The target is a DUF402 domain-containing protein from Microbacterium, possibly a single domain of it: MPVEASERPPVGTKVEFRWRKWDGSTHWVHECVYLGSDEWGDWFGQRGGWRSDRPGRSVVVVEDNVMLLPPSGDHVLTMNARPHPTRVYIDIAWDARWSGGEPTGIDMDLDVVDQETRGVYIDDEDEWQEHRVLYGYPLDLVEKLEALTADLFAAVTAHEPPYDPATAAHWLARLVDSTGDPATAER

The starting design is an 89-residue minibinder: QYGFLVSDKDYTYVLYLDEDEEEFNGYLAIRDKKKKTEKVYFLNKSFEEKLGDLAEELKEIYEKLKKINDEEEIQKIFLERIKKVVKKL

Here is the predicted structure of the unmutated complex.
């Protein structure tokens, strides 16, 4: 299992980003495309109209977005194209990595969000507190992820790369180049 | 991040509401496929104050669609309902 994490498909390859909960149960699955890598990690993207599913819910993304899977495996960054009011959405994660030719991760509940009218905030703290008890998250992991959440809050607020608009613009352009003109795209 | 998107021959319609906000917050976009133009209505307190009946209708549409798991059914209902709203705009 760990050995396959070093290989990457060609840029433009369709993949599914598969989330799970701590107990291994299925969570969100995102239809996406691999965009390549940089010093921050592996990048993926979704075009407006592409699917995201979880048990009991089937939706689509409304705008283009790009996703970053860092080598740390402790968060996944999503940045949306305009006019979407959420600029940045960071899922706090665990063991997020390539596995079996697709990106995967454990959703650890906490989110860092930069939204047009609210600014930067931390989301789902109540769910985090519930699940840390329900699933029995190790205390050192809880401390690590809470510290990470605070660091990400600060980095997003400061527009530090890779959480800045310029990085988003770069990868959103790569998404368009890899998938075609949105004006002519059909689902 | 998620919402509803549907196309017919002439237009693409997008409805996004921020599910994490208690306040009415999102947008409705209408993209003209032939002219390659887009009209965006920001769904906020101002919209709600000026067009309260349409705001309630958009909320009702969103909540109905959210409960449906079949994408073909979602697209069919969304297209039918959103076109009626757009005529009132």

The site centres on the target strand running from R57 to V61, the adjoining V62 and E63, and a loop containing P83, H84 and P85. Binder G3 forms a backbone hydrogen bond with target V60, binder L5 rests on target G49, and binder Y16, Y27 and V40 meet the loop. Binder R31 pairs with target E63, while binder glutamates pair with target R51, R57 and R118.

All structures and binding effects described here are model predictions, not experimental findings. Each step edits the binder and is compared with the baseline, the best design up to that point.

## Step 1: Q75E

Binder Q75, in the third helix, has no lasting contact with the target. Q75E is flagged for a predicted affinity gain and becomes the baseline. The glutamate finds no steady partner either, although binder L5 now reaches target V62. Added negative charge may suit this arginine-rich site, but no direct contact explains the gain.

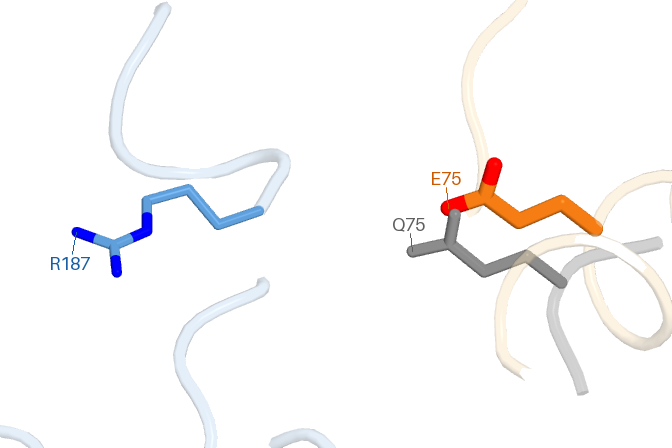
Q75E with target R187, the old side chain in gray, the new in orange and the target in blue. The close-ups each come from a single predicted structure, whose polar contacts are dashed; only those that persist from model to model count as bonds in the text.

## Step 2: Y2Q/R31K

Binder Y2, in the N-terminal loop, lies against target W28, S52, V59 and V61, and binder R31, in the third strand, forms a salt bridge with target E63. The Y2Q/R31K mutant looks like an improvement in predicted binding, and both edits are carried forward.

Q2 still touches target V59 and hydrogen-bonds to target R57, while K31 keeps the salt bridge and binder K36 gains one with target D181. Backbone hydrogen bonds from binder Q1 and G3 to target V62 and V60, respectively, are lost, as is the contact of binder Y16 with target V62. The new polar contacts may outweigh these losses, though neither edit can be credited alone.

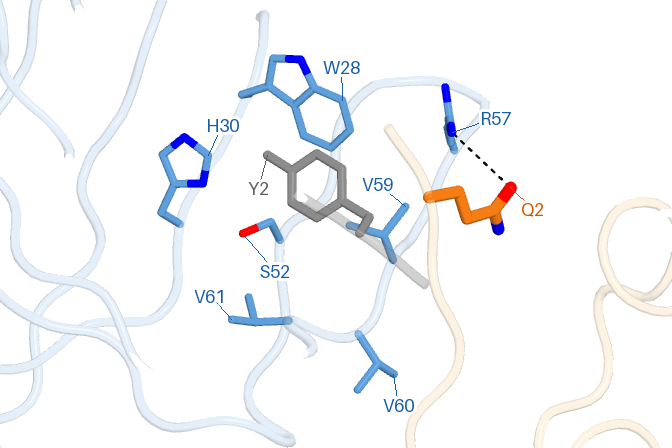
Y2Q with target W28, H30, S52, R57 and V59 to V61.

## Step 3: L5Q/K31M

Binder L5, in the first strand, covers target G48, G49 and V62, and binder K31 pairs with target E63. The main point about L5Q/K31M is that it greatly weakens the predicted interaction, so the baseline stands. The variant cannot be placed reliably on the target. Putting an amide on a nonpolar patch and removing the charge opposite E63 could both contribute.

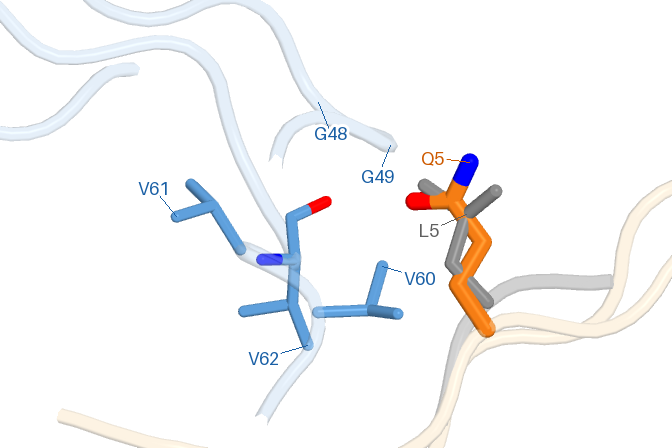
L5Q with target G48, G49 and V60 to V62.

## Step 4: G3M/K31Y

Binder G3, in the first strand, only grazes target V60 and V62, while binder K31 bridges to target E63. G3M/K31Y is flagged for a large predicted affinity loss and is set aside. No dependable binding mode emerges. Methionine may crowd a spot where the two backbones run close together, and tyrosine cannot replace the ion pair.

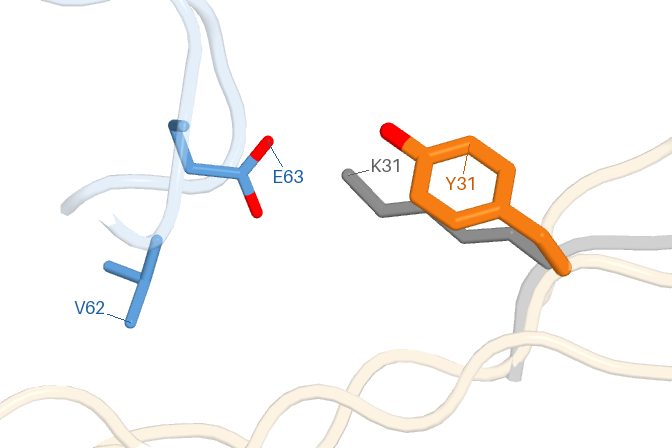
K31Y, laid onto the earlier design's pose, with target V62 and E63.

## Step 5: L5E/E38L

Binder L5 sits on target G48, G49 and V62, and binder E38, in the fourth strand, brushes target P83. The L5E/E38L mutant looks like a major setback for predicted binding and is dropped. Its position on the target is uncertain. The cost of burying a carboxylate against glycine and valine is a plausible cause, although E38L may share responsibility.

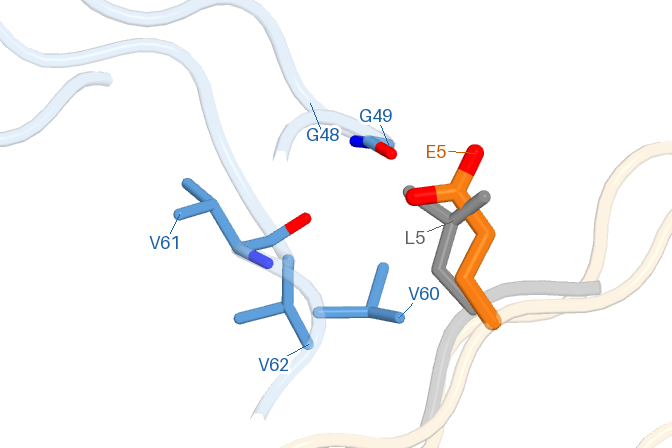
L5E, laid onto the earlier design's pose, with target G48, G49 and V60 to V62.

## Step 6: K83R

Binder K83, in the third helix, has no steady target partner. K83R leaves the predicted interaction essentially alone and is not retained. Arginine keeps the charge and also stays out of contact. The salt bridge from binder K36 to target D181 disappears, which suggests that it contributes little.

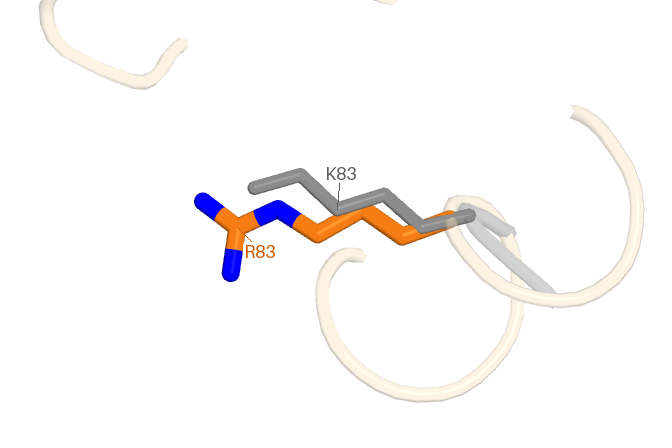
K83R, with no target residue near enough to be drawn.

## Step 7: L5S/K36N

Binder L5 contacts target G48, G49 and V62, and binder K36, in the fourth strand, pairs with target D181. A predicted affinity loss is flagged for L5S/K36N, and the baseline is unchanged. S5 retains only target V62, and N36 rests on target P182 with no salt bridge. Since that bridge seemed dispensable in step 6, uncovering the two glycines is the likelier cause.

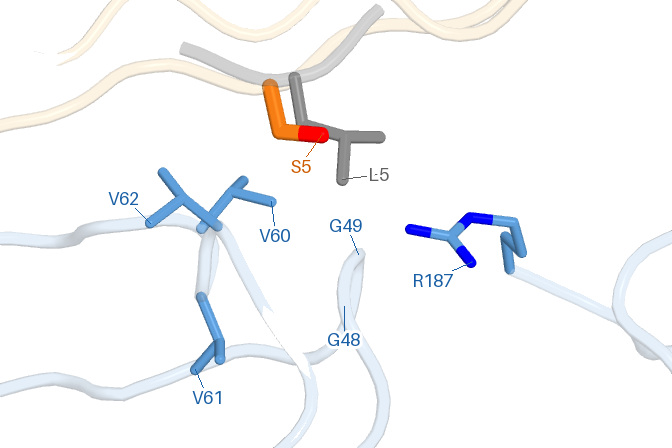
L5S with target G48, G49, V60 to V62 and R187.

## Step 8: D20E

Binder D20 lies in a loop, near the like charge of target D123. In predicted binding the D20E mutant looks no different, and it is not adopted. The longer side chain forms a salt bridge with target R118 but remains near D123, so continued repulsion may offset the new attraction.

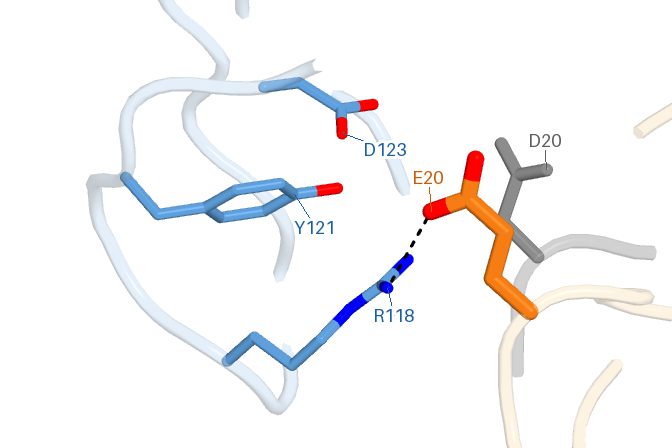
D20E with target R118, Y121 and D123.

## Step 9: E21D/V40A

Binder E21, in a loop, leans on target R118, and binder V40, in the fourth strand, on target P83. The net effect of E21D/V40A is to weaken the modelled interaction, so neither edit is kept. D21 only skims target T117, while A40 still meets target P83. Both side chains are shorter and probably bury less surface, but their effects cannot be separated.

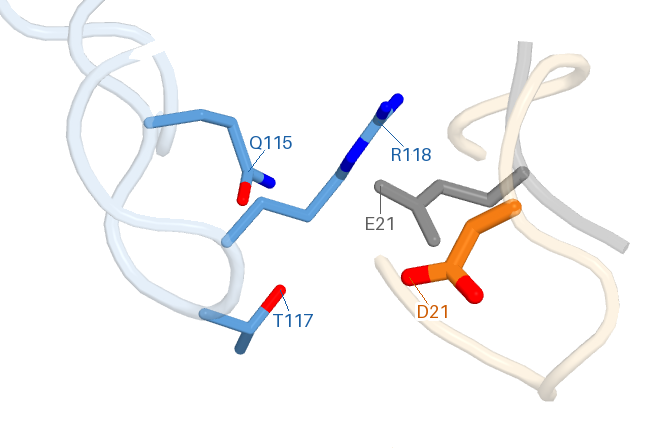
E21D with target Q115, T117 and R118.

## Step 10: G3F/E21N

Binder G3 lightly touches target V60 and V62, and binder E21 lies against target R118. G3F/E21N is flagged for a large loss of computed affinity and is discarded.

F3 presses on target V60, V62 and A185, N21 just reaches target Q115, and the binder shifts. Binder Y16, D20 and F42 gain contacts with target V62, R57 and E116, respectively, but binder L5 loses target G48, G49 and V62. The ring appears to lever the first strand off its patch, although E21N may also matter.

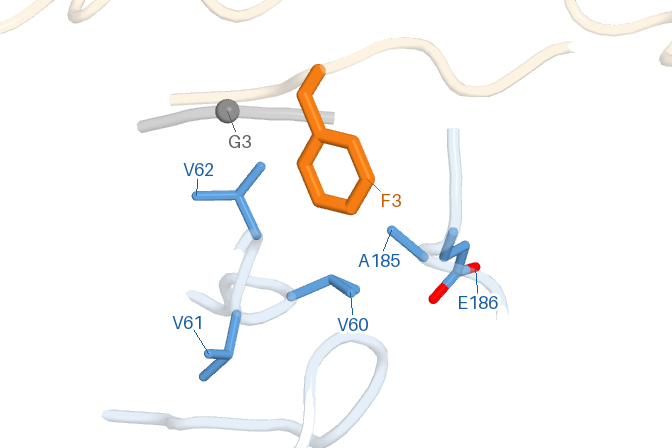
G3F with target V60 to V62, A185 and E186.

## Step 11: F4I/V40F

Binder F4, in the first strand, makes marginal contact with target V62, and binder V40 rests on target P83. The F4I/V40F mutant looks far weaker in the predictions and is not carried forward. No reliable complex is obtained. Phenylalanine may be too bulky beside the proline, or F4I may disturb the binder's own packing.

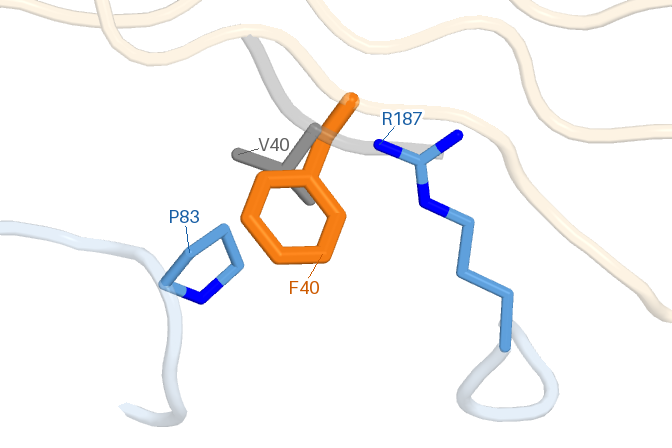
V40F with target P83 and R187.

## Step 12: G3I/E38I

Binder G3 grazes target V60 and V62, as binder E38 does target P83. The key result for G3I/E38I is that it sharply weakens the predicted interaction, leaving the baseline in place. The variant has no well-defined placement. Crowding at binder position 3 would fit the methionine and phenylalanine variants too, though each carries a second edit.

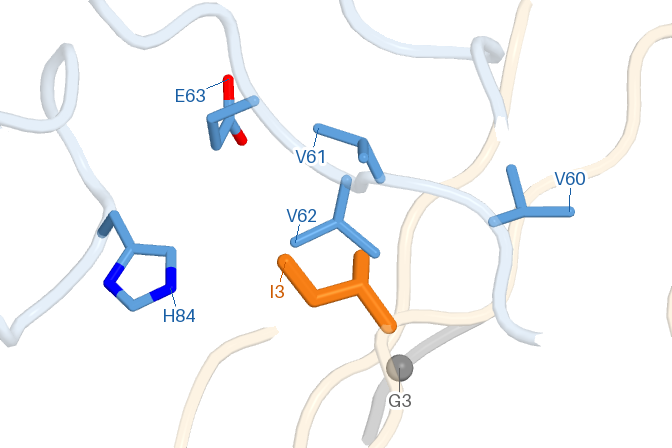
G3I, laid onto the earlier design's pose, with target V60 to E63 and H84.

## Step 13: L5I/E38Q

Binder L5 lies over target G48, G49 and V62, and binder E38 is just within reach of target P83. L5I/E38Q is flagged as roughly neutral for predicted affinity and is not retained. I5 covers the same patch, and Q38 brushes target R82 and P83. Set beside the glutamine, glutamate and serine variants, this suggests that binder position 5 needs aliphatic bulk more than leucine's exact shape.

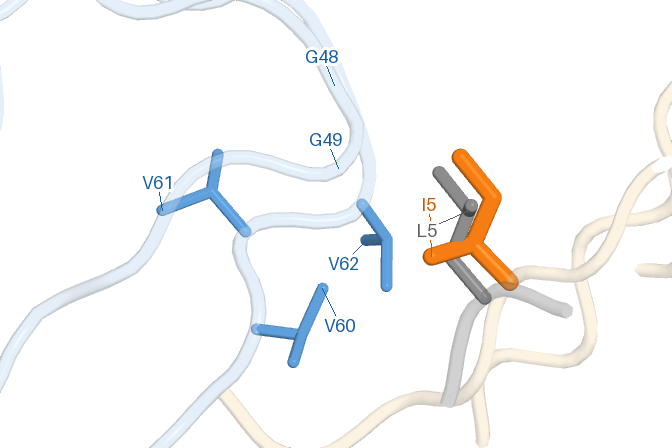
L5I with target G48, G49 and V60 to V62.

## Step 14: S46E/Y62H

Binder S46 and Y62, in the first and second helices, make no persistent target contact. The S46E/Y62H mutant looks like an improvement in modelled binding and becomes the baseline. Neither new residue engages the target, so the contacts do not explain the result. An effect on overall charge or on the binder's fold is possible, from either edit or both.

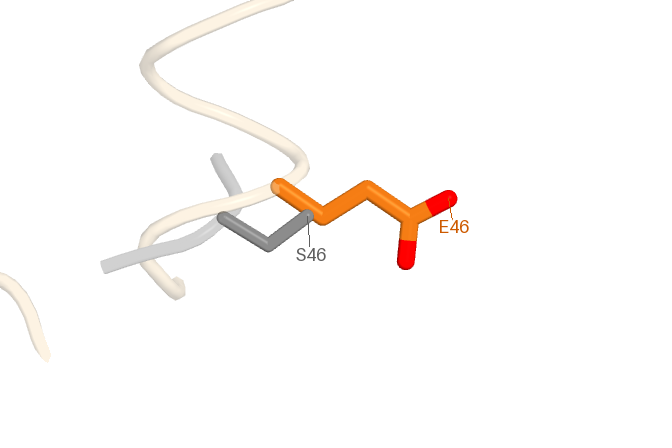
S46E, with no target residue near enough to be drawn.

## Step 15: Y27I

Binder Y27, in the third strand, hydrogen-bonds to target E63 and nestles against it and target P83, H84 and P85. The finding for Y27I is that it greatly weakens the predicted interaction, so tyrosine stays.

I27 retains only target P85, and the binder shifts. Binder L5 loses target V62, binder Q1 moves from target V59 to T78 and Y89, and binder Q2 gains target S52. This lone edit suggests that the ring and hydroxyl anchor the binder between E63 and the loop, a gap isoleucine seems too short to span.

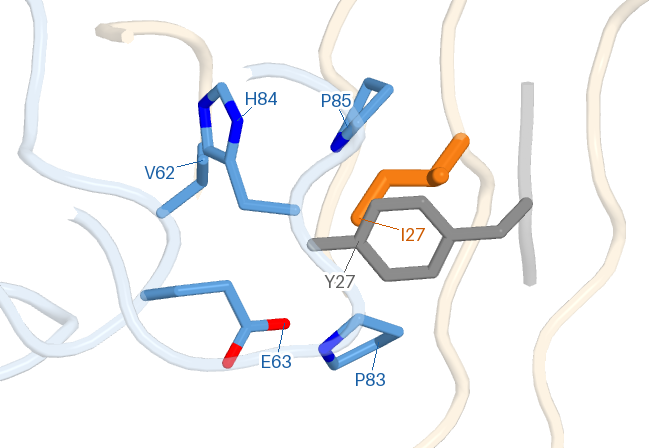
Y27I with target V62, E63 and P83 to P85.

## Step 16: Y16F

Binder Y16, in the second strand, rests on target H84 and P85. Y16F is flagged as making little difference to predicted affinity and is not adopted. F16 keeps the same contacts, implying that the ring does the work and the hydroxyl is dispensable.

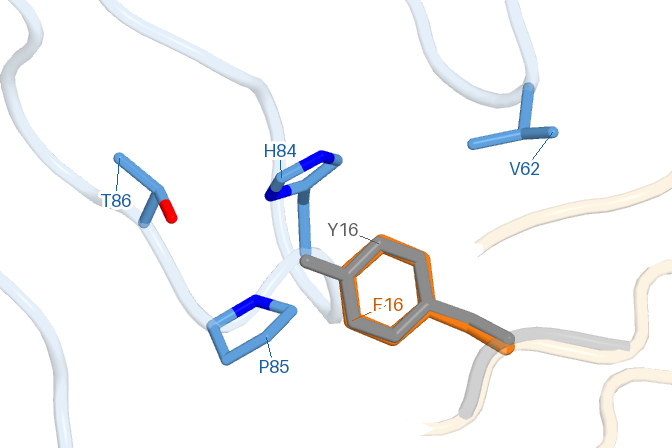
Y16F with target V62 and H84 to T86.

## Resulting design

The best design carries Y2Q/R31K/S46E/Y62H/Q75E and is predicted to bind far better than the starting design, with a confidently modelled interface.

Its sequence is: QQGFLVSDKDYTYVLYLDEDEEEFNGYLAIKDKKKKTEKVYFLNKEFEEKLGDLAEELKEIHEKLKKINDEEEIEKIFLERIKKVVKKL

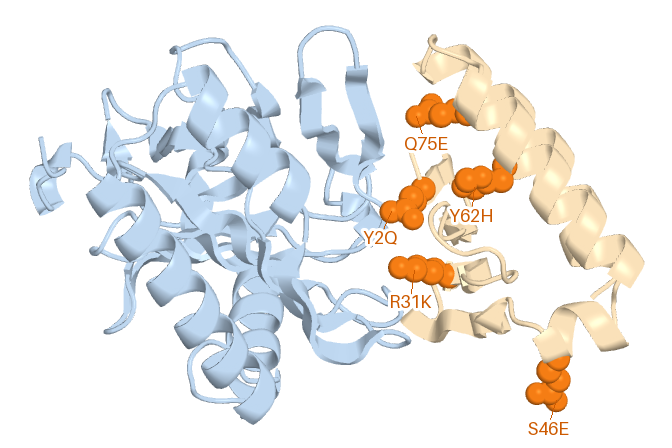
The final complex, with the target in pale blue, the binder in pale orange and side chains that differ from the start as orange spheres.

## What the target wants

The predictions favor a binder sheet that covers target G48, G49, V60 and V62 on one side and target P83 to P85 on the other. Binder Y27 has the most direct support, joining ring packing on the loop to a hydrogen bond with target E63. At binder position 16, either tyrosine or phenylalanine serves. Paired edits point less directly to leucine or isoleucine at binder position 5, glycine at 3 and a medium-sized nonpolar residue such as valine at 40. Binder V14 and F42 extend the packing but are never varied.

Around this core, the predictions favor complementary charge: a basic residue at binder position 31 facing target E63, and binder E71, also never varied, facing target R51 and R187. Glutamates added to the binder's helices accompany predicted gains, for reasons that remain unclear. The predictions disfavor bulk at binder position 3, polar or charged residues at 5 and loss of the tyrosine at 27. More tentatively, they also disfavor removing the charge at 31 and shrinking or greatly enlarging the side chain at 40.